User: A tyrosine on a loop marks the site this 65-residue minibinder is modelled against, on a putative bacterial 3-methyladenine DNA glycosylase.

Target: MSSAYLTAANFQSTDTVTLARNLIGKQLVTTDPNGNRQAYPITETEAYDGPDDLACHASKGRTQRTEVMFGPAGHWYVYLVYGMHEMLNLVTGPADYPAAILIRGVEGISGPGRLTKRLGIDRRFNAKPATPTTGLHLEDAPPIPDSQILATPRIGVDYAGPDWSQRPYRFLLKT

Starting binder: MDEAFKELLERLEKSDPDEAKALMKEFFRKHPGNEKATEERVLEYLSNMDEDLREEIMEIYRSVR

Structure prediction before any mutation:
């Protein structure tokens, strides 16, 4: 009766944009140290798609921060923005293909920094596999029809220039 | 002020939370000018940020007034 956990195999594709869209409606699941779980349907994502994507951290190459993005799919990539907010990303694609999906919102919580703060997500999860043992994982759910998903440019990526900043790589569940 | 704020943002990317808060407080204290006009310019620079991040930065700005 438990739903199938989404695993590294589910995120091996290099089609990061499609993976990010398809994550809408899947569940972000937390498990506290006592084994209590809470599941949150994902409502907003952004795709960051490899070395050619000038908005992606990996476009500047492999660094200490971005090393996680070049690793195996199905691992968390968590970093601090402006010293203030933790940003939760899921690494996608095979090893050495640097790509990730930023989770920006779940049902009832919008704002990527607000999300991580409310769910207790921080850099301790960085580089950890997205599994129940880690205490932060993903579960499958019925697909959301494309008509219910809005695609827009990503937020805060003007530095990526006029082409990449306008790519419709941000996905939102319509309310 | 535009170049100084961009320089601040670059320093913040290398900072932990306590350092970041201190840097922002120092920056806002050093740019006192006309308080109303200064707030409007800060809000302009923050317009492309996520709303939750923008709100937190404005909270810090107001804390040193």
């Amino acid at each position: 009766m438990s739903s199938a956990y989404l695993t590294a195999a589910n995120f091996q594709s290099t089609d990061t944009v499609t993976l990010a869209r398809n994550l809408i409606g899947k569940q972000l699941v937390t498990t506290d140290p006592n084994g209590n779980r809470q599941a949150y349907p994902i409502t907003e994502t952004e795709a960051y798609d490899g070395p050619d994507d000038l908005a992606c951290h990996a476009s500047k190459g492999r660094t200490q921060r971005t090393e996680v993005m070049f690793g195996p799919a199905g691992h968390w990539y968590v970093y601090l923005v402006y010293g203030m907010h933790e940003m939760l990303n899921l690494v996608t694609g095979p090893a050495d293909y640097p790509a990730a999906i930023l989770i920006r919102g779940v049902e009832g919580i919008s704002g990527p920094g607000r999300l991580t703060k409310r769910l207790g997500i921080d850099r301790r999860f960085n580089a950890k596999p997205a599994t129940p043992t880690t205490g932060l994982h993903l579960e499958d759910a019925p697909p959301i029809p494309d008509s219910q998903i809005l695609a827009t440019p990503r937020i805060g990526v003007d530095y990526a220039g006029p082409d990449w900043s306008q790519r419709p790589y941000r996905f939102l569940l319509k309310t | 002020m535009d170049e100084a704020f961009k320089e601040l943002l670059e320093r913040l990317e290398k900072s932990d939370p306590d350092e970041a808060k201190a840097l922002m407080k120092e920056f806002f204290r050093k740019h006192p000018g006309n308080e109303k006009a200064t707030e409007e310019r800060v809000l302009e620079y923050l317009s492309n940020m996520d709303e939750d991040l923008r709100e937190e930065i404005m909270e810090i700005y107001r804390s040193v007034r």

How do the two meet?

Reply: The binder's Leu9, Leu12, Glu13, Met49 and Leu53 gather around that residue, target Tyr82. Binder helix 4 lies against target Met84 and His85, while acidic side chains reach target Arg104 and Arg114. All structures and binding effects here are a prediction model's plausible estimates, not measurements. Each step edits the reference, meaning the best design so far, and is judged against it.

User: What does E55W do to affinity for the target?

Reply: It reduces predicted affinity. Binder Glu55, on helix 4, forms a salt bridge with target Arg114. Tryptophan is bulky and cannot supply that negative charge, and the variant has no reliable placement on the target.

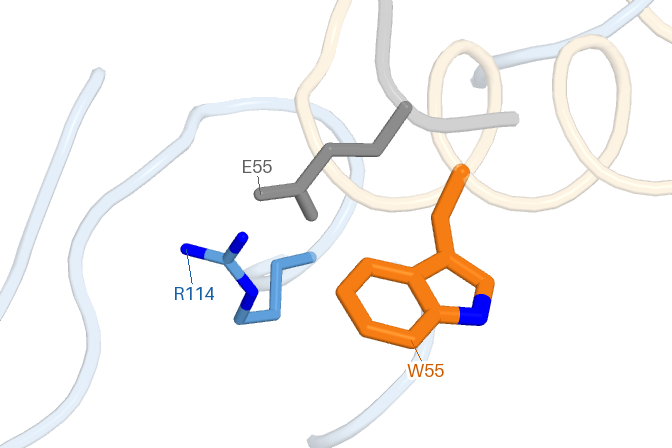
E55W laid onto the earlier pose near target Arg114, with the old side chain gray, the new one orange and target residues blue. Each close-up shows one of several predicted models, with close polar atoms joined by dashes; some don't hold up in repeat predictions, and the text doesn't count them.

User: Is I57Y neutral as far as binding goes?

Reply: No, it is predicted to be detrimental. Binder Ile57, also on helix 4, rests against target Met84. With tyrosine the docking becomes uncertain, perhaps because the larger, polar-tipped ring fits poorly beside that methionine.

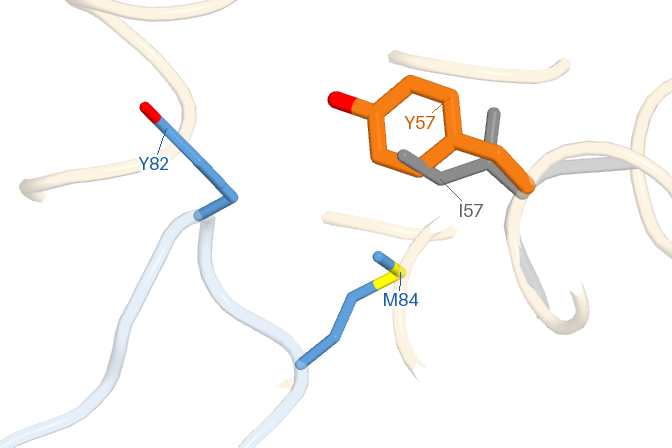
I57Y with target Tyr82 and Met84.

User: What does D50N do to the binder's affinity?

Reply: It lowers it in the prediction. From a binder loop, Asp50 pairs with target Arg104 and touches target Pro112. Asparagine keeps nearly the same shape yet gives no dependable complex, which suggests the charge matters.

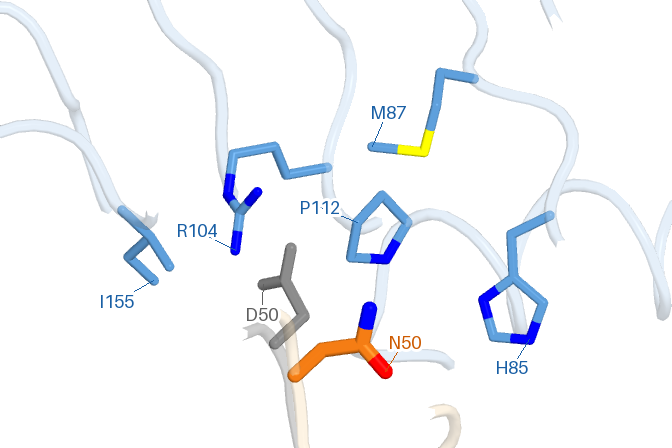
D50N laid onto the earlier pose, with target His85, Met87, Arg104, Pro112 and Ile155.

User: R65Q would impair recognition of the target. True?

Reply: Not true; recognition is predicted to improve. Neither arginine nor glutamine at the binder's last position keeps a steady contact with the target, so contacts do not explain the gain. Shedding positive charge might suit this basic site. R65Q joins the reference.

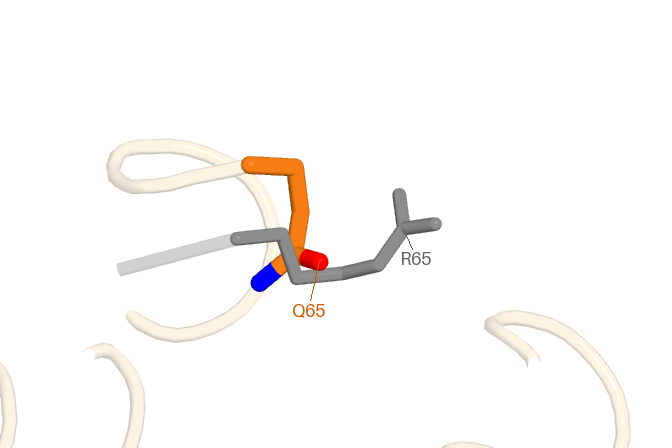
R65Q, with no target residue near enough to draw.

User: How does M24L affect affinity?

Reply: It raises computed affinity. On binder helix 2, both methionine and leucine lean on target Met84, and the less flexible leucine may hold that contact more firmly. The gain comes even though binder Asn48 loses hydrogen bonds to target Gly156 and Asp158. The reference is now M24L/R65Q.

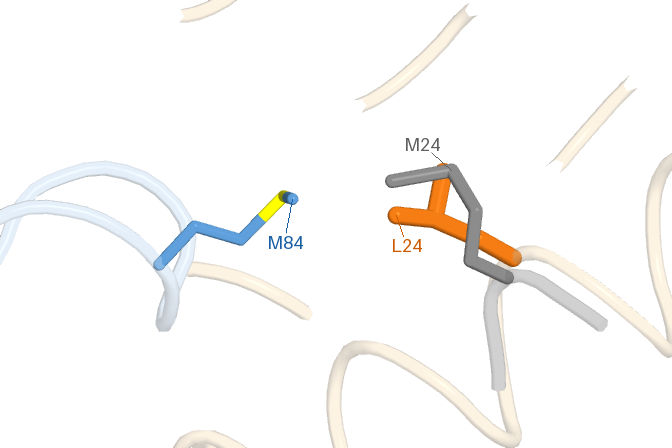
M24L beside target Met84.

User: Is S15A a neutral edit?

Reply: No, modelled binding suffers. Serine and alanine at this binder loop position both only graze target Leu80 and Gly83, so the contacts offer no explanation. The hydroxyl may help shape the turn between helices 1 and 2.

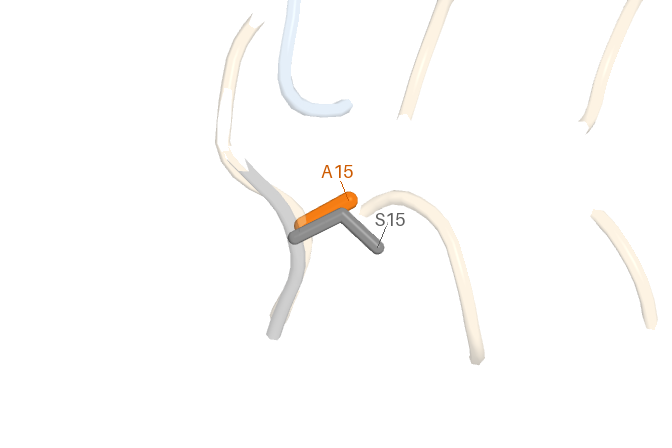
S15A, with no target residue close enough to show.

User: What happens to affinity with E56K?

Reply: It is predicted to fall sharply. Binder Glu56, on helix 4, lies against target Met84, hydrogen-bonds to His85 and forms a salt bridge with Lys117. Lysine leaves no trustworthy pose, plausibly because it puts positive charge against positive charge.

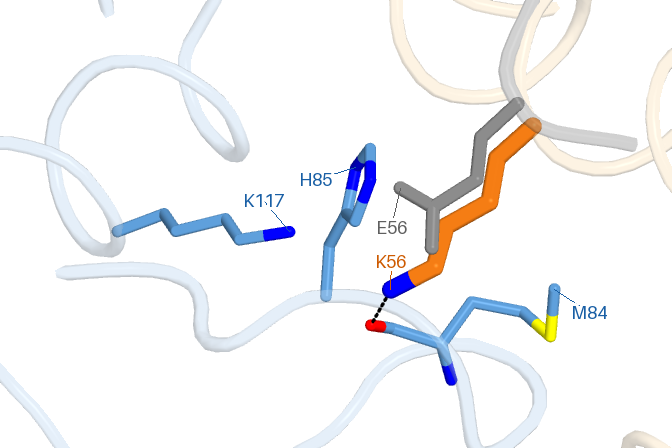
E56K with target Met84, His85 and Lys117.

User: D16L would impair recognition. True?

Reply: True, and severely, by prediction. Binder Asp16 only brushes target Gly83, too little to explain why the leucine variant finds no clear placement. Aspartate may stabilize its loop or cap the start of helix 2, which leucine cannot do.

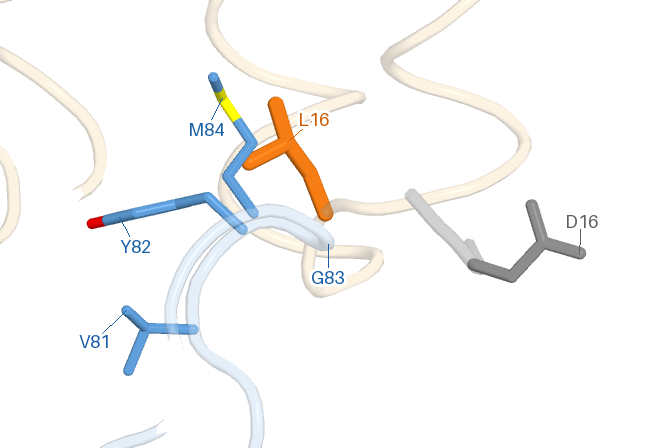
D16L laid onto the earlier pose, with target Val81, Tyr82, Gly83 and Met84.

User: What does E13V do to affinity?

Reply: It greatly reduces expected affinity. Binder Glu13, on helix 1, lies along target Tyr82, hydrogen-bonds to its backbone and forms a salt bridge with the target's Arg65. Short, nonpolar valine can make neither polar interaction, which probably explains its uncertain docking.

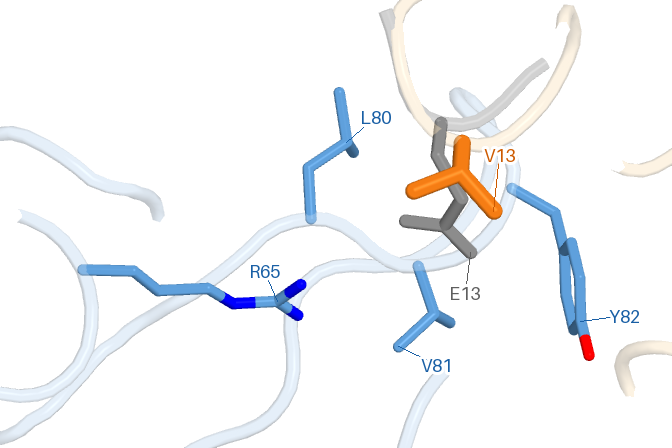
E13V laid onto the earlier pose, with target Arg65, Leu80, Val81 and Tyr82.

User: Is S15T neutral for binding?

Reply: No, it is predicted to be very detrimental. Binder Ser15 has only glancing contact with target Leu80 and Gly83, yet threonine yields no reliable complex. Alanine lacks the hydroxyl, while threonine keeps it and adds a methyl, so this turn may need a residue both small and polar.

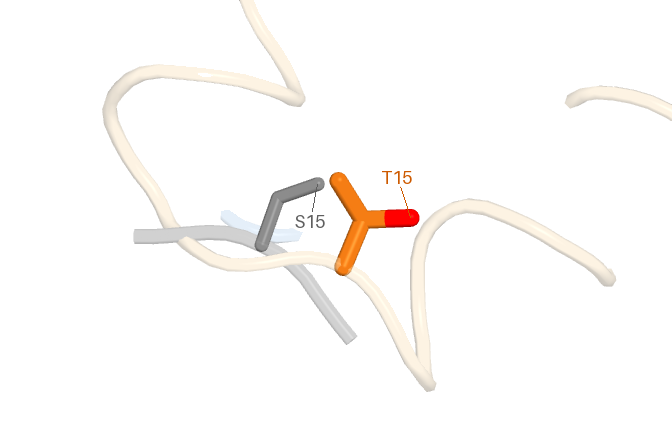
S15T, with no target residue within drawing range.

User: What does L53V do to the binder's affinity?

Reply: It lowers it steeply in the model. Binder Leu53 reaches from helix 4 to target Tyr82, Met84 and His85, at the centre of the site. Valine gives no convincing pose; it is probably too short to fill that space, and it suits helices less well.

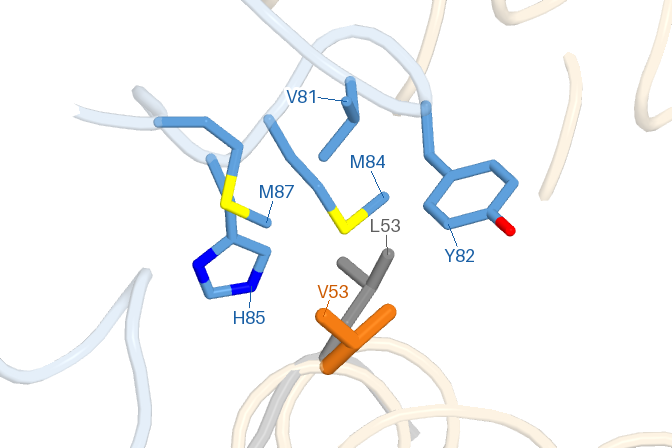
L53V with target Val81, Tyr82, Met84, His85 and Met87.

User: A37F would impair recognition. True?

Reply: Not true; predicted recognition improves greatly. Neither residue at this binder loop position holds a lasting target contact, so the interface does not explain it. The ring might improve packing within the binder. The reference becomes M24L/A37F/R65Q.

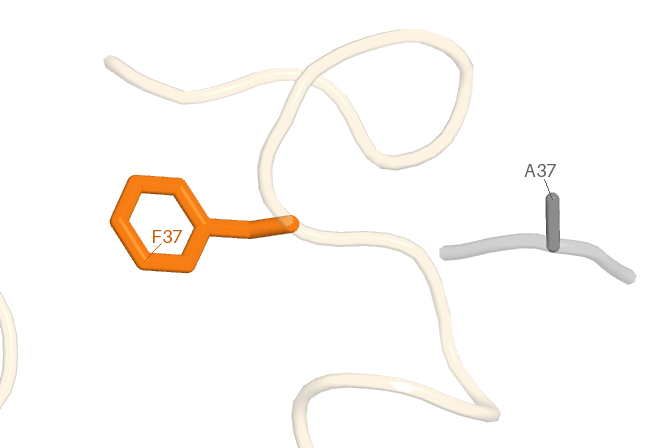
A37F, with the old binder laid onto the new pose and no target residue near enough to draw.

User: How does L9Q affect affinity?

Reply: It reduces modelled affinity. Binder Leu9, on helix 1, sits against target Tyr82, and glutamine does too. A polar amide is presumably a poorer partner for the ring than leucine's hydrocarbon.

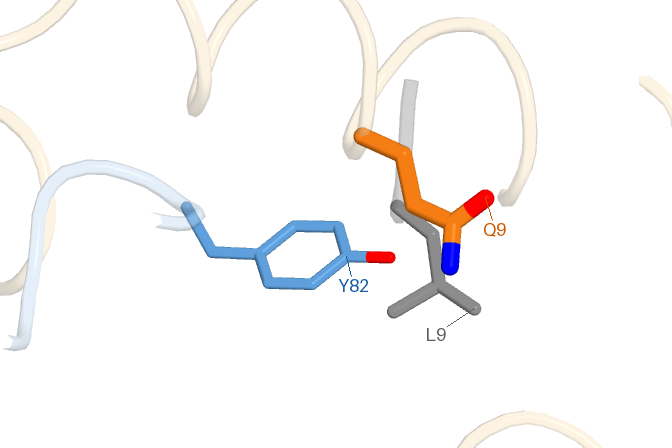
L9Q beside target Tyr82.

User: Is L9F neutral?

Reply: No, it is computed to be detrimental. Phenylalanine keeps the contact with target Tyr82, and binder Asn48 even regains its hydrogen bonds to target Gly156 and Asp158. With both a polar and an aromatic replacement faring worse, leucine's shape seems to matter along with its hydrophobicity.

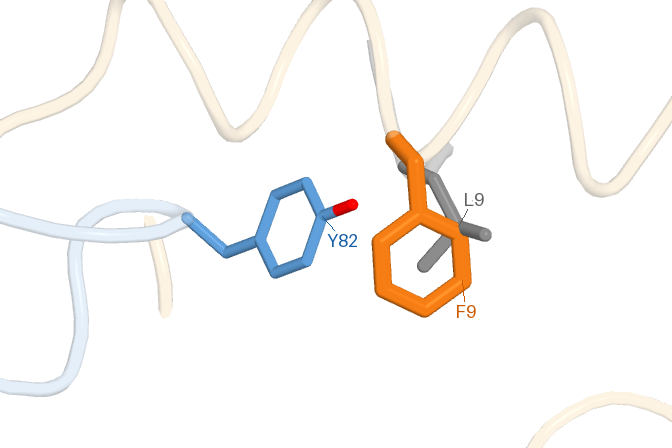
L9F beside target Tyr82.

User: What does I60Y do to affinity?

Reply: It lowers predicted affinity. Binder Ile60, on helix 4, scarcely reaches target Met84, whereas tyrosine settles against it. The added contact does not account for the loss; the ring may crowd its neighbours.

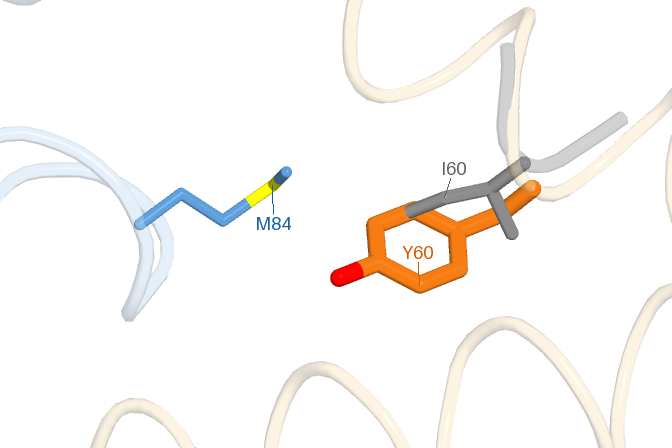
I60Y beside target Met84.

User: L12H would impair recognition. True?

Reply: True, the predicted loss is large. Binder Leu12, on helix 1, presses on target Tyr82 and makes a backbone-to-backbone hydrogen bond with Gly83. Histidine loses both and merely skims target Leu80 and Gly83. Binder Glu13 also stops packing against Tyr82, and binder Lys21 comes near the like-charged target Lys117. Leucine apparently helps seat this whole side of the binder.

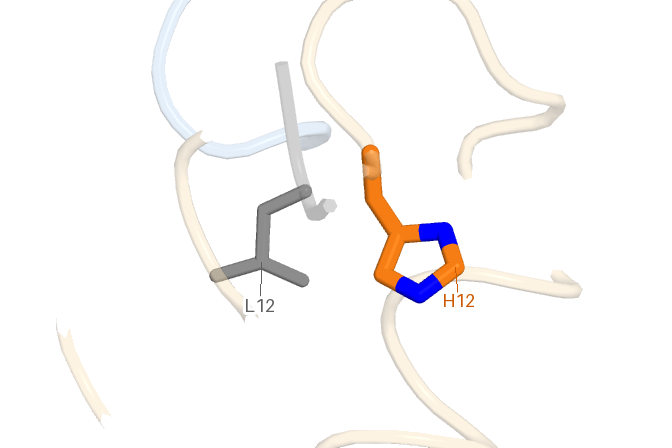
L12H, with the old binder laid onto the new pose and no target residue near enough to draw.

User: Which design is best overall?

Reply: M24L/A37F/R65Q, which is predicted to bind far better than the start and has a confidently modelled interface.

Sequence: MDEAFKELLERLEKSDPDEAKALLKEFFRKHPGNEKFTEERVLEYLSNMDEDLREEIMEIYRSVQ

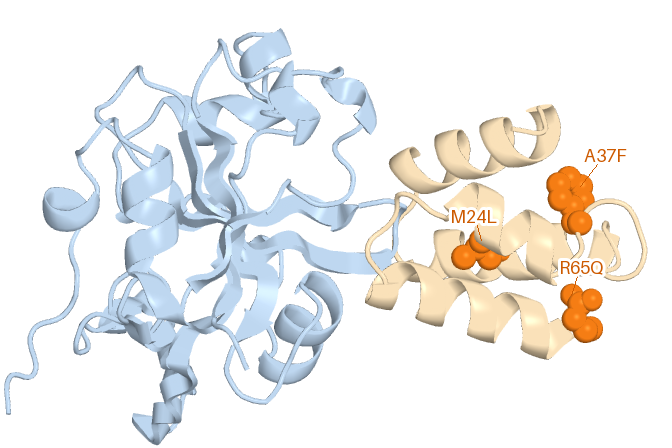
The final complex, with the target pale blue, the binder pale orange and the M24L/A37F/R65Q side chains as orange spheres.

User: What does this target want from a binder?

Reply: The predictions favor an aliphatic centre with an acidic rim. Binder Leu9, Leu12 and Leu53 enclose target Tyr82, while binder Leu24, Leu53 and Ile57 cover target Met84. Around them, binder Asp50, Glu55 and Glu56 pair with target Arg104, Arg114 and Lys117, respectively. Binder Glu13 hydrogen-bonds to the backbone of target Tyr82, and binder Asp52, though untested, does the same at target Gly113 and Arg114.

Outside the main contacts, the predictions favor Ser15, Asp16, Phe37 and Gln65 in the binder, for less certain reasons. They disfavor removing or reversing the rim's charges, making the central leucines shorter or polar, and placing aromatic rings at binder positions 9, 57 or 60, even where that adds contacts.